# Nanobody Variants on a Nematode Nuclear Receptor Domain

The target is a nuclear receptor domain-containing protein from the nematode Ditylenchus dipsaci; the chain shown may be one domain of it. Nuclear receptors are typically transcription factors that bind DNA. Every structure and outcome below is a computed prediction, and nothing here has been measured.

Target sequence: MHNLNSFKNVEEKPKYCLVCLQPTHCMHYNIPSCYGCKSSFRRIILSGRRFTCYSENLASFKHVLRCRACRFDRSILMGMNPLFLKLPEGTDIDAICAEIANRRHYLSKKYKDAKQIWMQVMGAETSAASS

The site combines helices with loops. Its greasy residues include L4, F7, L83, F84 and W118. Charged ones sit among them: D94, E11, E12 and E125 are acidic, and R104 is basic.

The binder is a nanobody, a single antibody domain that reaches its target mainly through three loops, CDR1 to CDR3. Both chains are numbered sequentially.

Starting nanobody sequence: EVQLQASGGGFVQPGGSLRLSCAASGSNLKYLNVGWFRQAPGKEREFVSAITASPEGTSYYADSVKGRFTISRDNSKNTVYLQMNSLRAEDTATYYCAPFTLVGNRIVSEYWGQGTQVTVSS

Modelled complex:
Amino acid sequence: MHNLNSFKNVEEKPKYCLVCLQPTHCMHYNIPSCYGCKSSFRRIILSGRRFTCYSENLASFKHVLRCRACRFDRSILMGMNPLFLKLPEGTDIDAICAEIANRRHYLSKKYKDAKQIWMQVMGAETSAASS
Amino acid sequence: EVQLQASGGGFVQPGGSLRLSCAASGSNLKYLNVGWFRQAPGKEREFVSAITASPEGTSYYADSVKGRFTISRDNSKNTVYLQMNSLRAEDTATYYCAPFTLVGNRIVSEYWGQGTQVTVSS
Repeated sequence: MHNLNSFKNVEEKPKYCLVCLQPTHCMHYNIPSCYGCKSSFRRIILSGRRFTCYSENLASFKHVLRCRACRFDRSILMGMNPLFLKLPEGTDIDAICAEIANRRHYLSKKYKDAKQIWMQVMGAETSAASS
Repeated sequence: EVQLQASGGGFVQPGGSLRLSCAASGSNLKYLNVGWFRQAPGKEREFVSAITASPEGTSYYADSVKGRFTISRDNSKNTVYLQMNSLRAEDTATYYCAPFTLVGNRIVSEYWGQGTQVTVSS
């Protein structure tokens, strides 16, 4: 978690999806994200299936766009939260949330200073403002 | 659907204490980043304190409240608390709790509920 001391409540519309860096004006599952990444996350959560990527690269948005495993993990790392999904009746939301929270914790430790990922997001927003 | 409700405000003299509560309906607060924010009349809403989702559960405070306010979460009661001690006139505001996420160093939230009024006056 970054320094919140000089925090301003962000009322600006989001400009880029935190997962894939495609332009967006929307929030989905508690983060700025595009409809594609919203759909990808929801589909994997609902399916109950999980995927593995042996060359894992969460910092590459091009890889993330082409790899379901890394897209899902980057969604988790960037803060997509299954509590905001509308799930079928009978779904064990607590089990899903526990799994995702544990995965986010693991990823946060592995990518603790994921400076490269945040520089991509901040760089995209800066470039858009200059253009 | 995530909805948080703040309560526990009131009138207090300078130097006094209050404890605010943030309760959820239909959502497990254990899995949410929860922030306290306040807004005085004629001013912009400002950050007060935050606690991150489990398992980290890390607490953060605005400089203006450090050492006086303590945030905590009680998972058995599905409630986040803000203990406010050594209250001052400038703490007078409507206090809100809300889920949030971070974009860089900025807090992003869309789910504001009703607030609870805290008034500190002699």

In the starting model, the binder's Y31 (CDR1) lies against the target's L83, C97, A98 and A101. E56 (CDR2) forms a salt bridge with the target's R104, and CDR3 runs along the target's first residues and nearby loops. This design is the first baseline. Each variant is compared with the current baseline, and its replacements are kept only if it becomes the new one.

## G104→V/I107→P

Two CDR3 positions change: glycine 104 gains a side chain, and isoleucine 107 becomes the rigid proline. How does the variant compare?

Result: The variant is predicted to be harmless, neither better nor worse, and the baseline stays. G104 lies only near the target's H2, W118 and M122, while V104 rests on the target's L18. I107 touches the target's F7, a contact P107 does not keep. A greasy contact gained and another lost may roughly cancel.

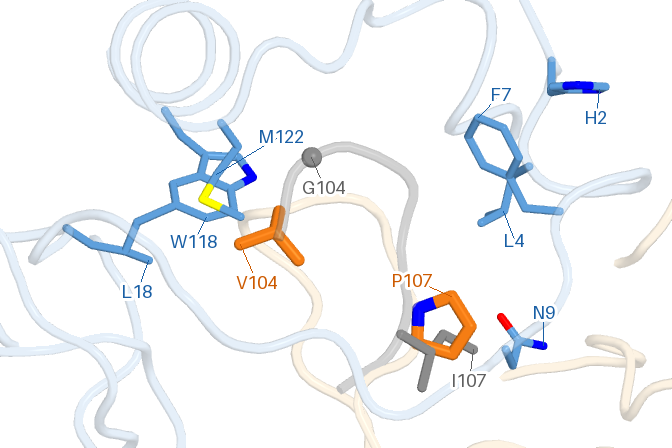
Close-up of G104→V/I107→P, old side chains gray, new ones orange, and target residues, including F7, L18 and W118, blue. Each close-up shows one of several predicted models, with close polar atoms joined by dashes; some don't hold up in repeat predictions, and the text doesn't count them.

## N33→I/Y111→F

N33, in CDR1, turns from polar to greasy. Y111, in CDR3, loses only its hydroxyl. Does the interface gain from less polarity?

Result: This pair is predicted to be harmful, so the baseline is unchanged. N33 has no steady target contact, whereas I33 reaches the target's M1. F111 stays against the target's F84, as Y111 does. Elsewhere, the binder's S54 loses its backbone H-bond to the target's R104, which may contribute, but the contacts at the two edited positions do not explain the result.

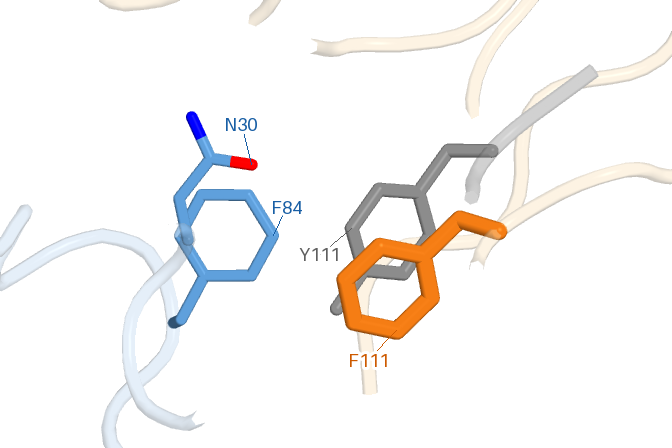
Close-up of Y111→F with the target's N30 and F84.

## N28→D/G104→R

One replacement puts a negative charge in CDR1, the other a long positive side chain in CDR3. What do the two charges do?

Result: The variant is predicted to be harmful and is not carried forward. N28 sits loosely near the target's L83 and D94; D28 brings a negative charge close to D94, which is also negative. R104 does gain contact with the target's W118 and M122, where glycine had little. Repulsion between the like charges is a plausible reason, though the pair was not separated.

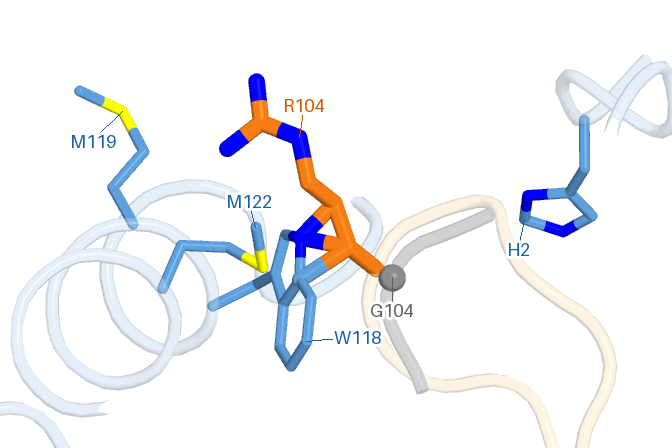
Close-up of G104→R with the target's H2, W118, M119 and M122.

## T101→M/L102→V

Neighboring CDR3 residues change together: T101 becomes longer and greasier, L102 shorter. Is the trade worthwhile?

Result: It is predicted to be very harmful, and the baseline stands. T101 touches the target's N30 and I31; M101 keeps I31 and adds M119. L102 rests on the target's M1 and L4, but V102 makes only marginal contact with M1 and M119. The binder's E56 also loses its salt bridge with the target's R104. Valine may simply be too small to fill the space leucine occupied.

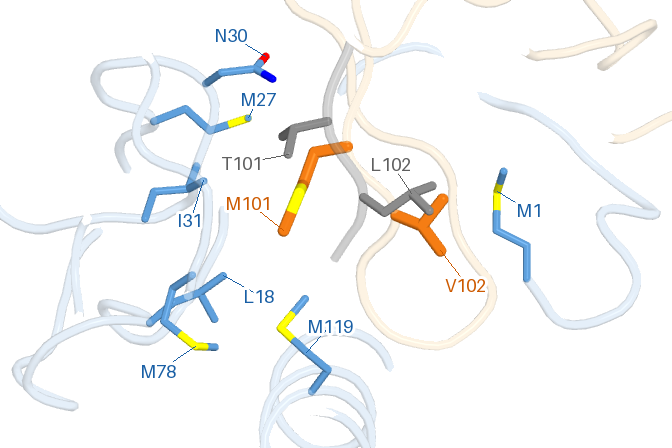
Close-up of T101→M/L102→V with target residues including M1, N30, I31 and M119.

## E56→A/T101→N

In CDR2, E56 is cut back to alanine. In CDR3, T101 becomes asparagine. What follows?

Result: The variant is predicted to be harmful, and the baseline remains. E56 has a salt bridge with the target's R104 and an H-bond to its H105; A56 has no steady contact. N101 forms an H-bond to the backbone of the target's N30 but gives up I31. Alanine carries no charge to pair with R104, a likely part of the loss, although T101→N may share in it.

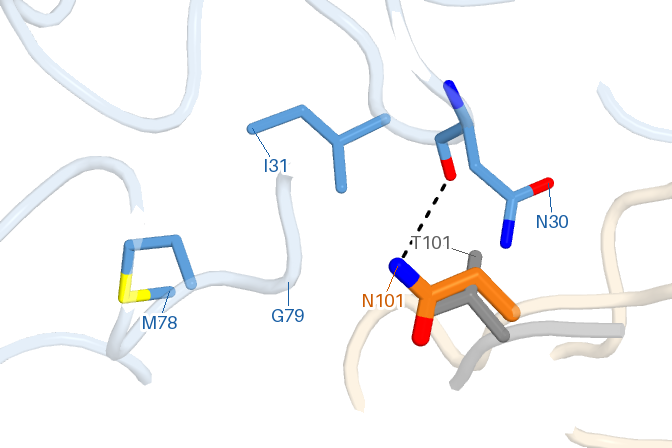
Close-up of T101→N with the target's N30, I31, M78 and G79.

## N28→I

CDR1 position 28 returns, this time with a greasy, branched side chain and no second edit. Does it suit the site?

Result: This single replacement is predicted to be helpful, and I28 joins the baseline. N28 only hovers near the target's L83 and D94, while I28 packs against D94. The binder's Y31 also gains an H-bond to D94. Isoleucine probably helps by adding bulk without adding a charge beside that acidic residue.

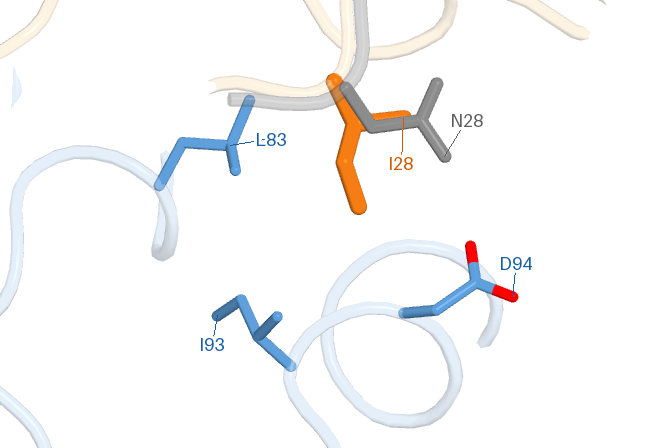
Close-up of N28→I with the target's L83, I93 and D94.

## Y31→H/E110→T

Tyrosine 31 in CDR1 gives way to the smaller, more polar histidine, and E110 in CDR3 becomes the uncharged threonine. Can the interface absorb both?

Result: The pair is predicted to be harmful; the baseline keeps Y31 and E110. H31 retains the backbone H-bond to the target's N81 and the H-bond to D94, but no longer touches A98 or A101. T110 still meets the target's M27, as E110 does. The binder's K30 even gains a salt bridge with D94. The smaller ring's lost contact with the alanines is a reasonable suspect.

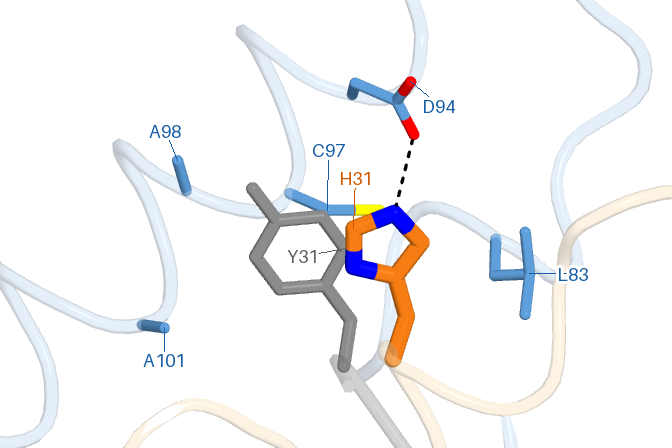
Close-up of Y31→H with the target's L83, D94, C97, A98 and A101.

## T101→N/E110→F

T101→N appears again, now beside a large aromatic ring in place of E110, also in CDR3. Does this new partner change the picture?

Result: The variant is predicted to be very harmful, and nothing is carried forward. T101 packs against the target's N30, while N101 forms an H-bond to that residue's backbone. F110 keeps the target's M27 and adds V10. The binder's F100 loses its own backbone H-bond to N30, a possible cost, but the contacts do not account for so large a drop.

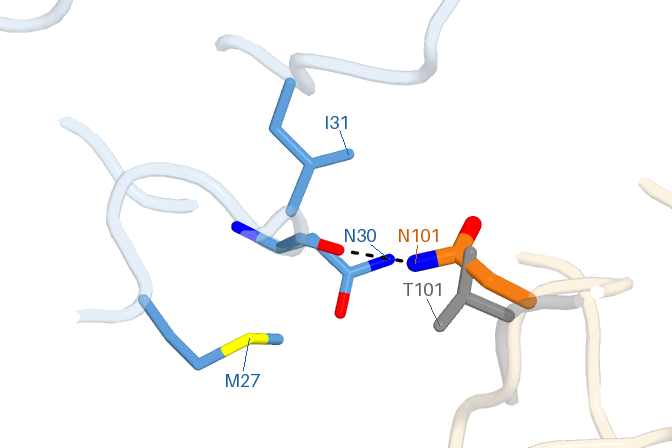
Close-up of T101→N with the target's M27, N30 and I31.

## L102→I/N105→L

Both CDR3 replacements are greasy: one reshapes a leucine, the other replaces a polar asparagine. Is more grease better here?

Result: The variant is predicted to be harmful, and the baseline holds. L102 touches the target's L4; I102 touches L4 and F7. N105 has no steady contact, whereas L105 also reaches F7. On contacts alone this looks like a gain, so they do not explain the outcome.

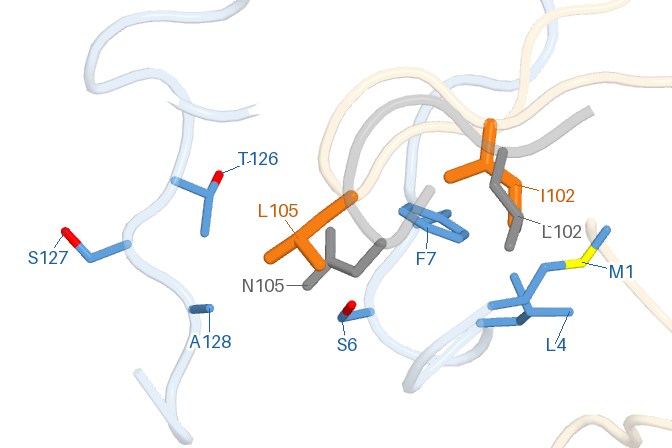
Close-up of L102→I/N105→L with target residues including M1, L4 and F7.

## L102→W/S109→A

Position 102 now receives the largest aromatic side chain, while S109, also in CDR3, loses its hydroxyl. What does the added size do?

Result: This pair is predicted to be helpful, and both replacements enter the baseline. L102 packs against the target's L4; W102 covers L4 and H2. S109 is only close to the target's V10, and A109 has no steady contact. The binder's V103 also gains the target's P14. Tryptophan's broad greasy surface is the likelier contributor, but the two edits were not tested apart.

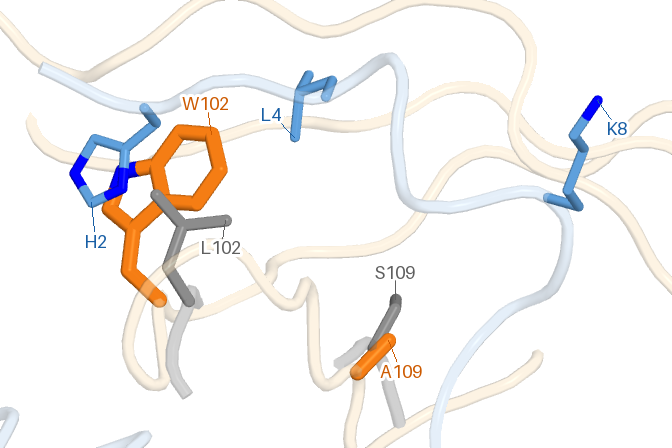
Close-up of L102→W/S109→A with the target's H2, L4 and K8.

## E56→L/I107→V

In CDR2, E56 becomes a greasy residue of similar size. In CDR3, I107 is trimmed slightly. Can leucine stand in for glutamate?

Result: The variant is predicted to be very harmful, and the baseline stays. L56 still packs against the target's H105 but loses the H-bond to it and the salt bridge with R104. V107 touches the target's F7 where I107 touches L4. Leucine cannot supply the negative charge that faces R104, which probably matters here.

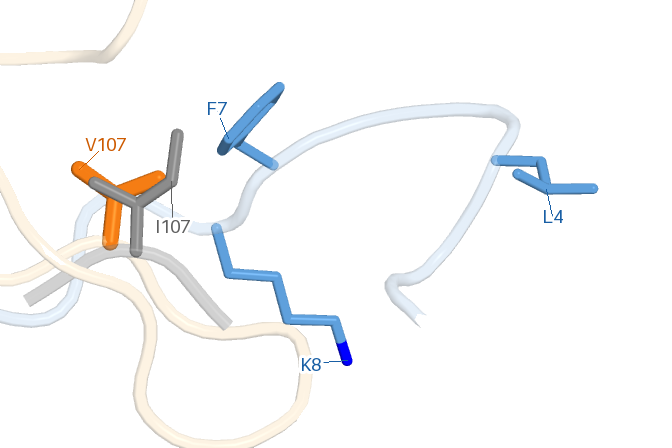
Close-up of I107→V with the target's L4, F7 and K8.

## L32→F/E56→H

CDR1 gains an aromatic ring at position 32, and E56 in CDR2 becomes histidine. How do they fare together?

Result: They are predicted to be very harmful, so neither is kept. F32 holds the target's L83 and F84 and adds N81. H56 has no steady contact, and the binder's neighboring P55 loses the target's A101 and H105. Histidine is neutral or positive, so it cannot replace glutamate's attraction to R104.

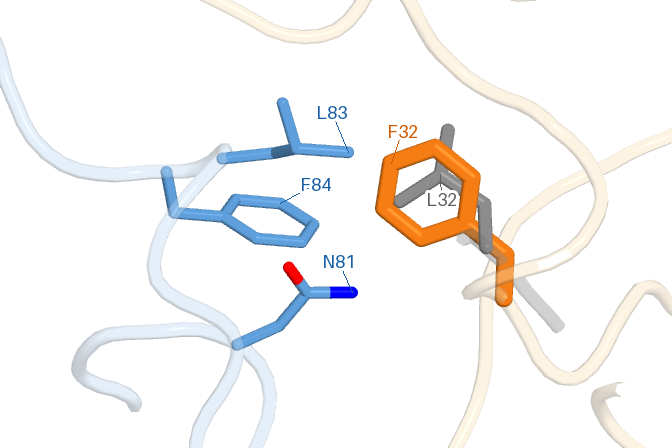
Close-up of L32→F with the target's N81, L83 and F84.

## S54→D/V103→I

S54 in CDR2 gains a negative charge, and V103 in CDR3 grows slightly. Might an acid near the target's R104 help?

Result: The variant is predicted to be harmful, and the baseline is retained. S54 makes a backbone H-bond to R104; D54 has no steady contact. V103 touches the target's P14, L18 and W118, while I103 exchanges L18 for P32. P55 again loses A101 and H105. The missing backbone H-bond may be part of the cost, with the share of V103→I unknown.

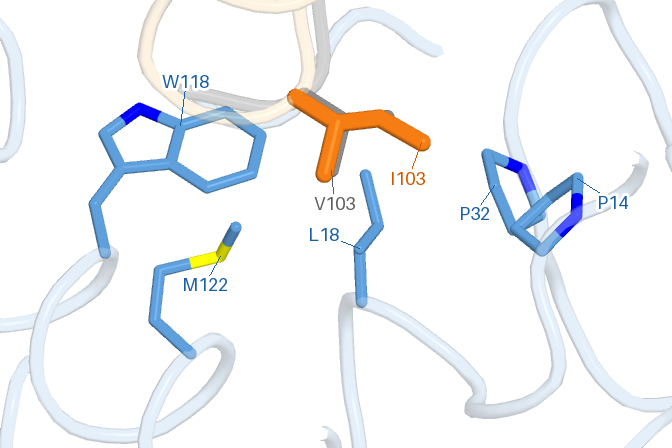
Close-up of V103→I with the target's P14, L18, P32, W118 and M122.

## E56→G/V103→P

Glycine removes the side chain at CDR2 position 56, and proline stiffens CDR3 at position 103. What is the combined effect?

Result: It is predicted to be very harmful, leaving the baseline as it was. G56 loses every steady contact E56 has with the target's R104 and H105. P103 keeps L18 and W118 but drops P14. Loss of the charge facing R104 is again a sensible partial reason.

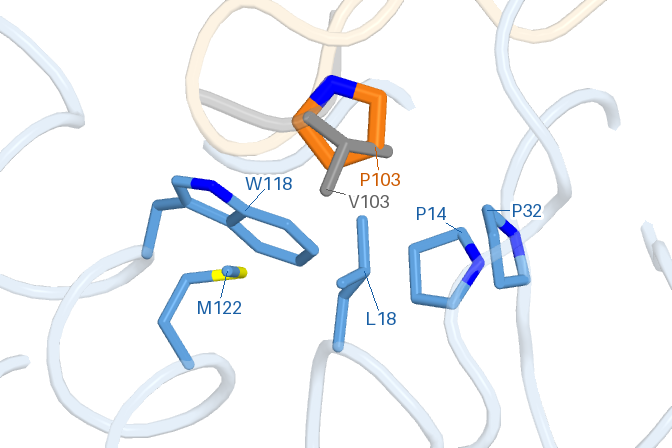
Close-up of V103→P with the target's P14, L18, P32, W118 and M122.

## F100→Y/R106→W

Two CDR3 residues change: F100 gains a hydroxyl, and the positive R106 becomes a neutral aromatic. Which matters more, charge or surface?

Result: The variant is predicted to be very harmful, and the baseline does not move. Y100 keeps the backbone H-bond to the target's N30. R106 packs against the target's E11 and forms a salt bridge with E125; W106 instead covers S6, F7 and K8. The lost charge pairing is the likelier cause, since tryptophan cannot replace it.

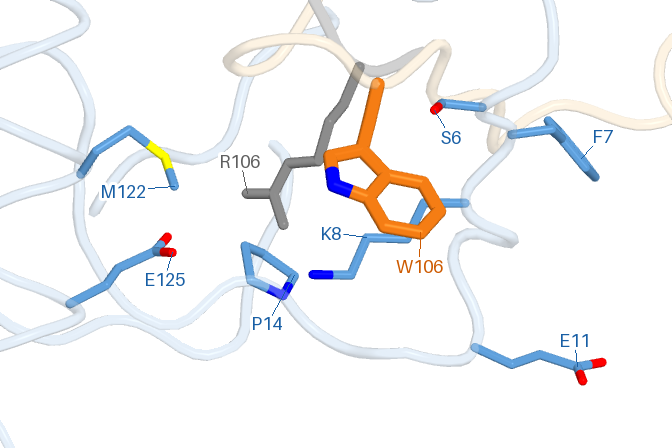
Close-up of R106→W with target residues including F7, K8, E11 and E125.

## S54→L/N105→D

S54 in CDR2 becomes greasy, and N105 in CDR3 becomes negatively charged. Does either position tolerate the switch?

Result: The pair is predicted to be helpful, and both replacements join the baseline. L54 keeps the backbone H-bond to the target's R104. N105 packs against the target's H2 and N3, while D105 only lies near them, L4 and F7. Y31 loses its contact with L83. The contacts show no clear source for the gain.

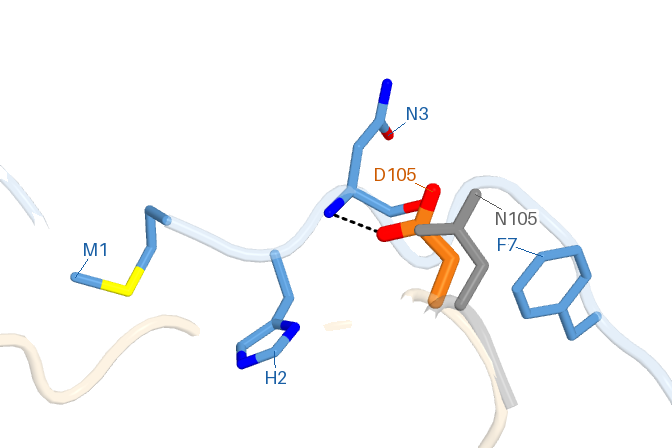
Close-up of N105→D with the target's M1, H2, N3 and F7.

## The Final Design

The last baseline is the overall best, carrying N28→I, S54→L, L102→W, N105→D and S109→A. It is predicted to be far better than the starting design, with a confidently modelled interface.

Final nanobody sequence: EVQLQASGGGFVQPGGSLRLSCAASGSILKYLNVGWFRQAPGKEREFVSAITALPEGTSYYADSVKGRFTISRDNSKNTVYLQMNSLRAEDTATYYCAPFTWVGDRIVAEYWGQGTQVTVSS

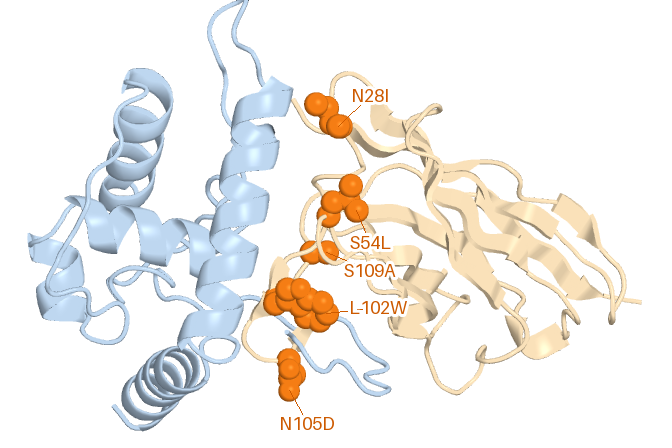
The whole final complex, target pale blue and binder pale orange, with side chains that differ from the start as orange spheres.

## What This Target Wants from a Binder

The predictions favor a greasy, uncharged side chain at binder position 28, beside the target's D94. Isoleucine helps there on its own, and a variant with aspartate is harmful. Next to it, Y31 looks worth keeping for its contacts with D94, C97, A98 and A101.

In CDR2, glutamate is the safest choice at position 56. Alanine, leucine, histidine and glycine all appear in harmful variants, though always with a partner. The final model keeps E56 on H105 but no longer shows its salt bridge with R104, so the charge argument remains tentative. At position 54, leucine is compatible with the backbone H-bond to R104, while the aspartate variant loses it.

In CDR3, position 102 seems to favor a large aromatic: the tryptophan variant helps, and those with valine or isoleucine do harm. R106 should stay positive to face E11 and E125. T101 is best left alone, since variants with asparagine or methionine are all harmful. At position 105, aspartate appears in a helpful pair and leucine in a harmful one.

What to avoid, then, is negative charge near D94, loss of charge at positions 56 and 106, and the assumption that extra greasy contact always pays. Most of these lessons come from paired edits, so single replacements would be the clearest next test.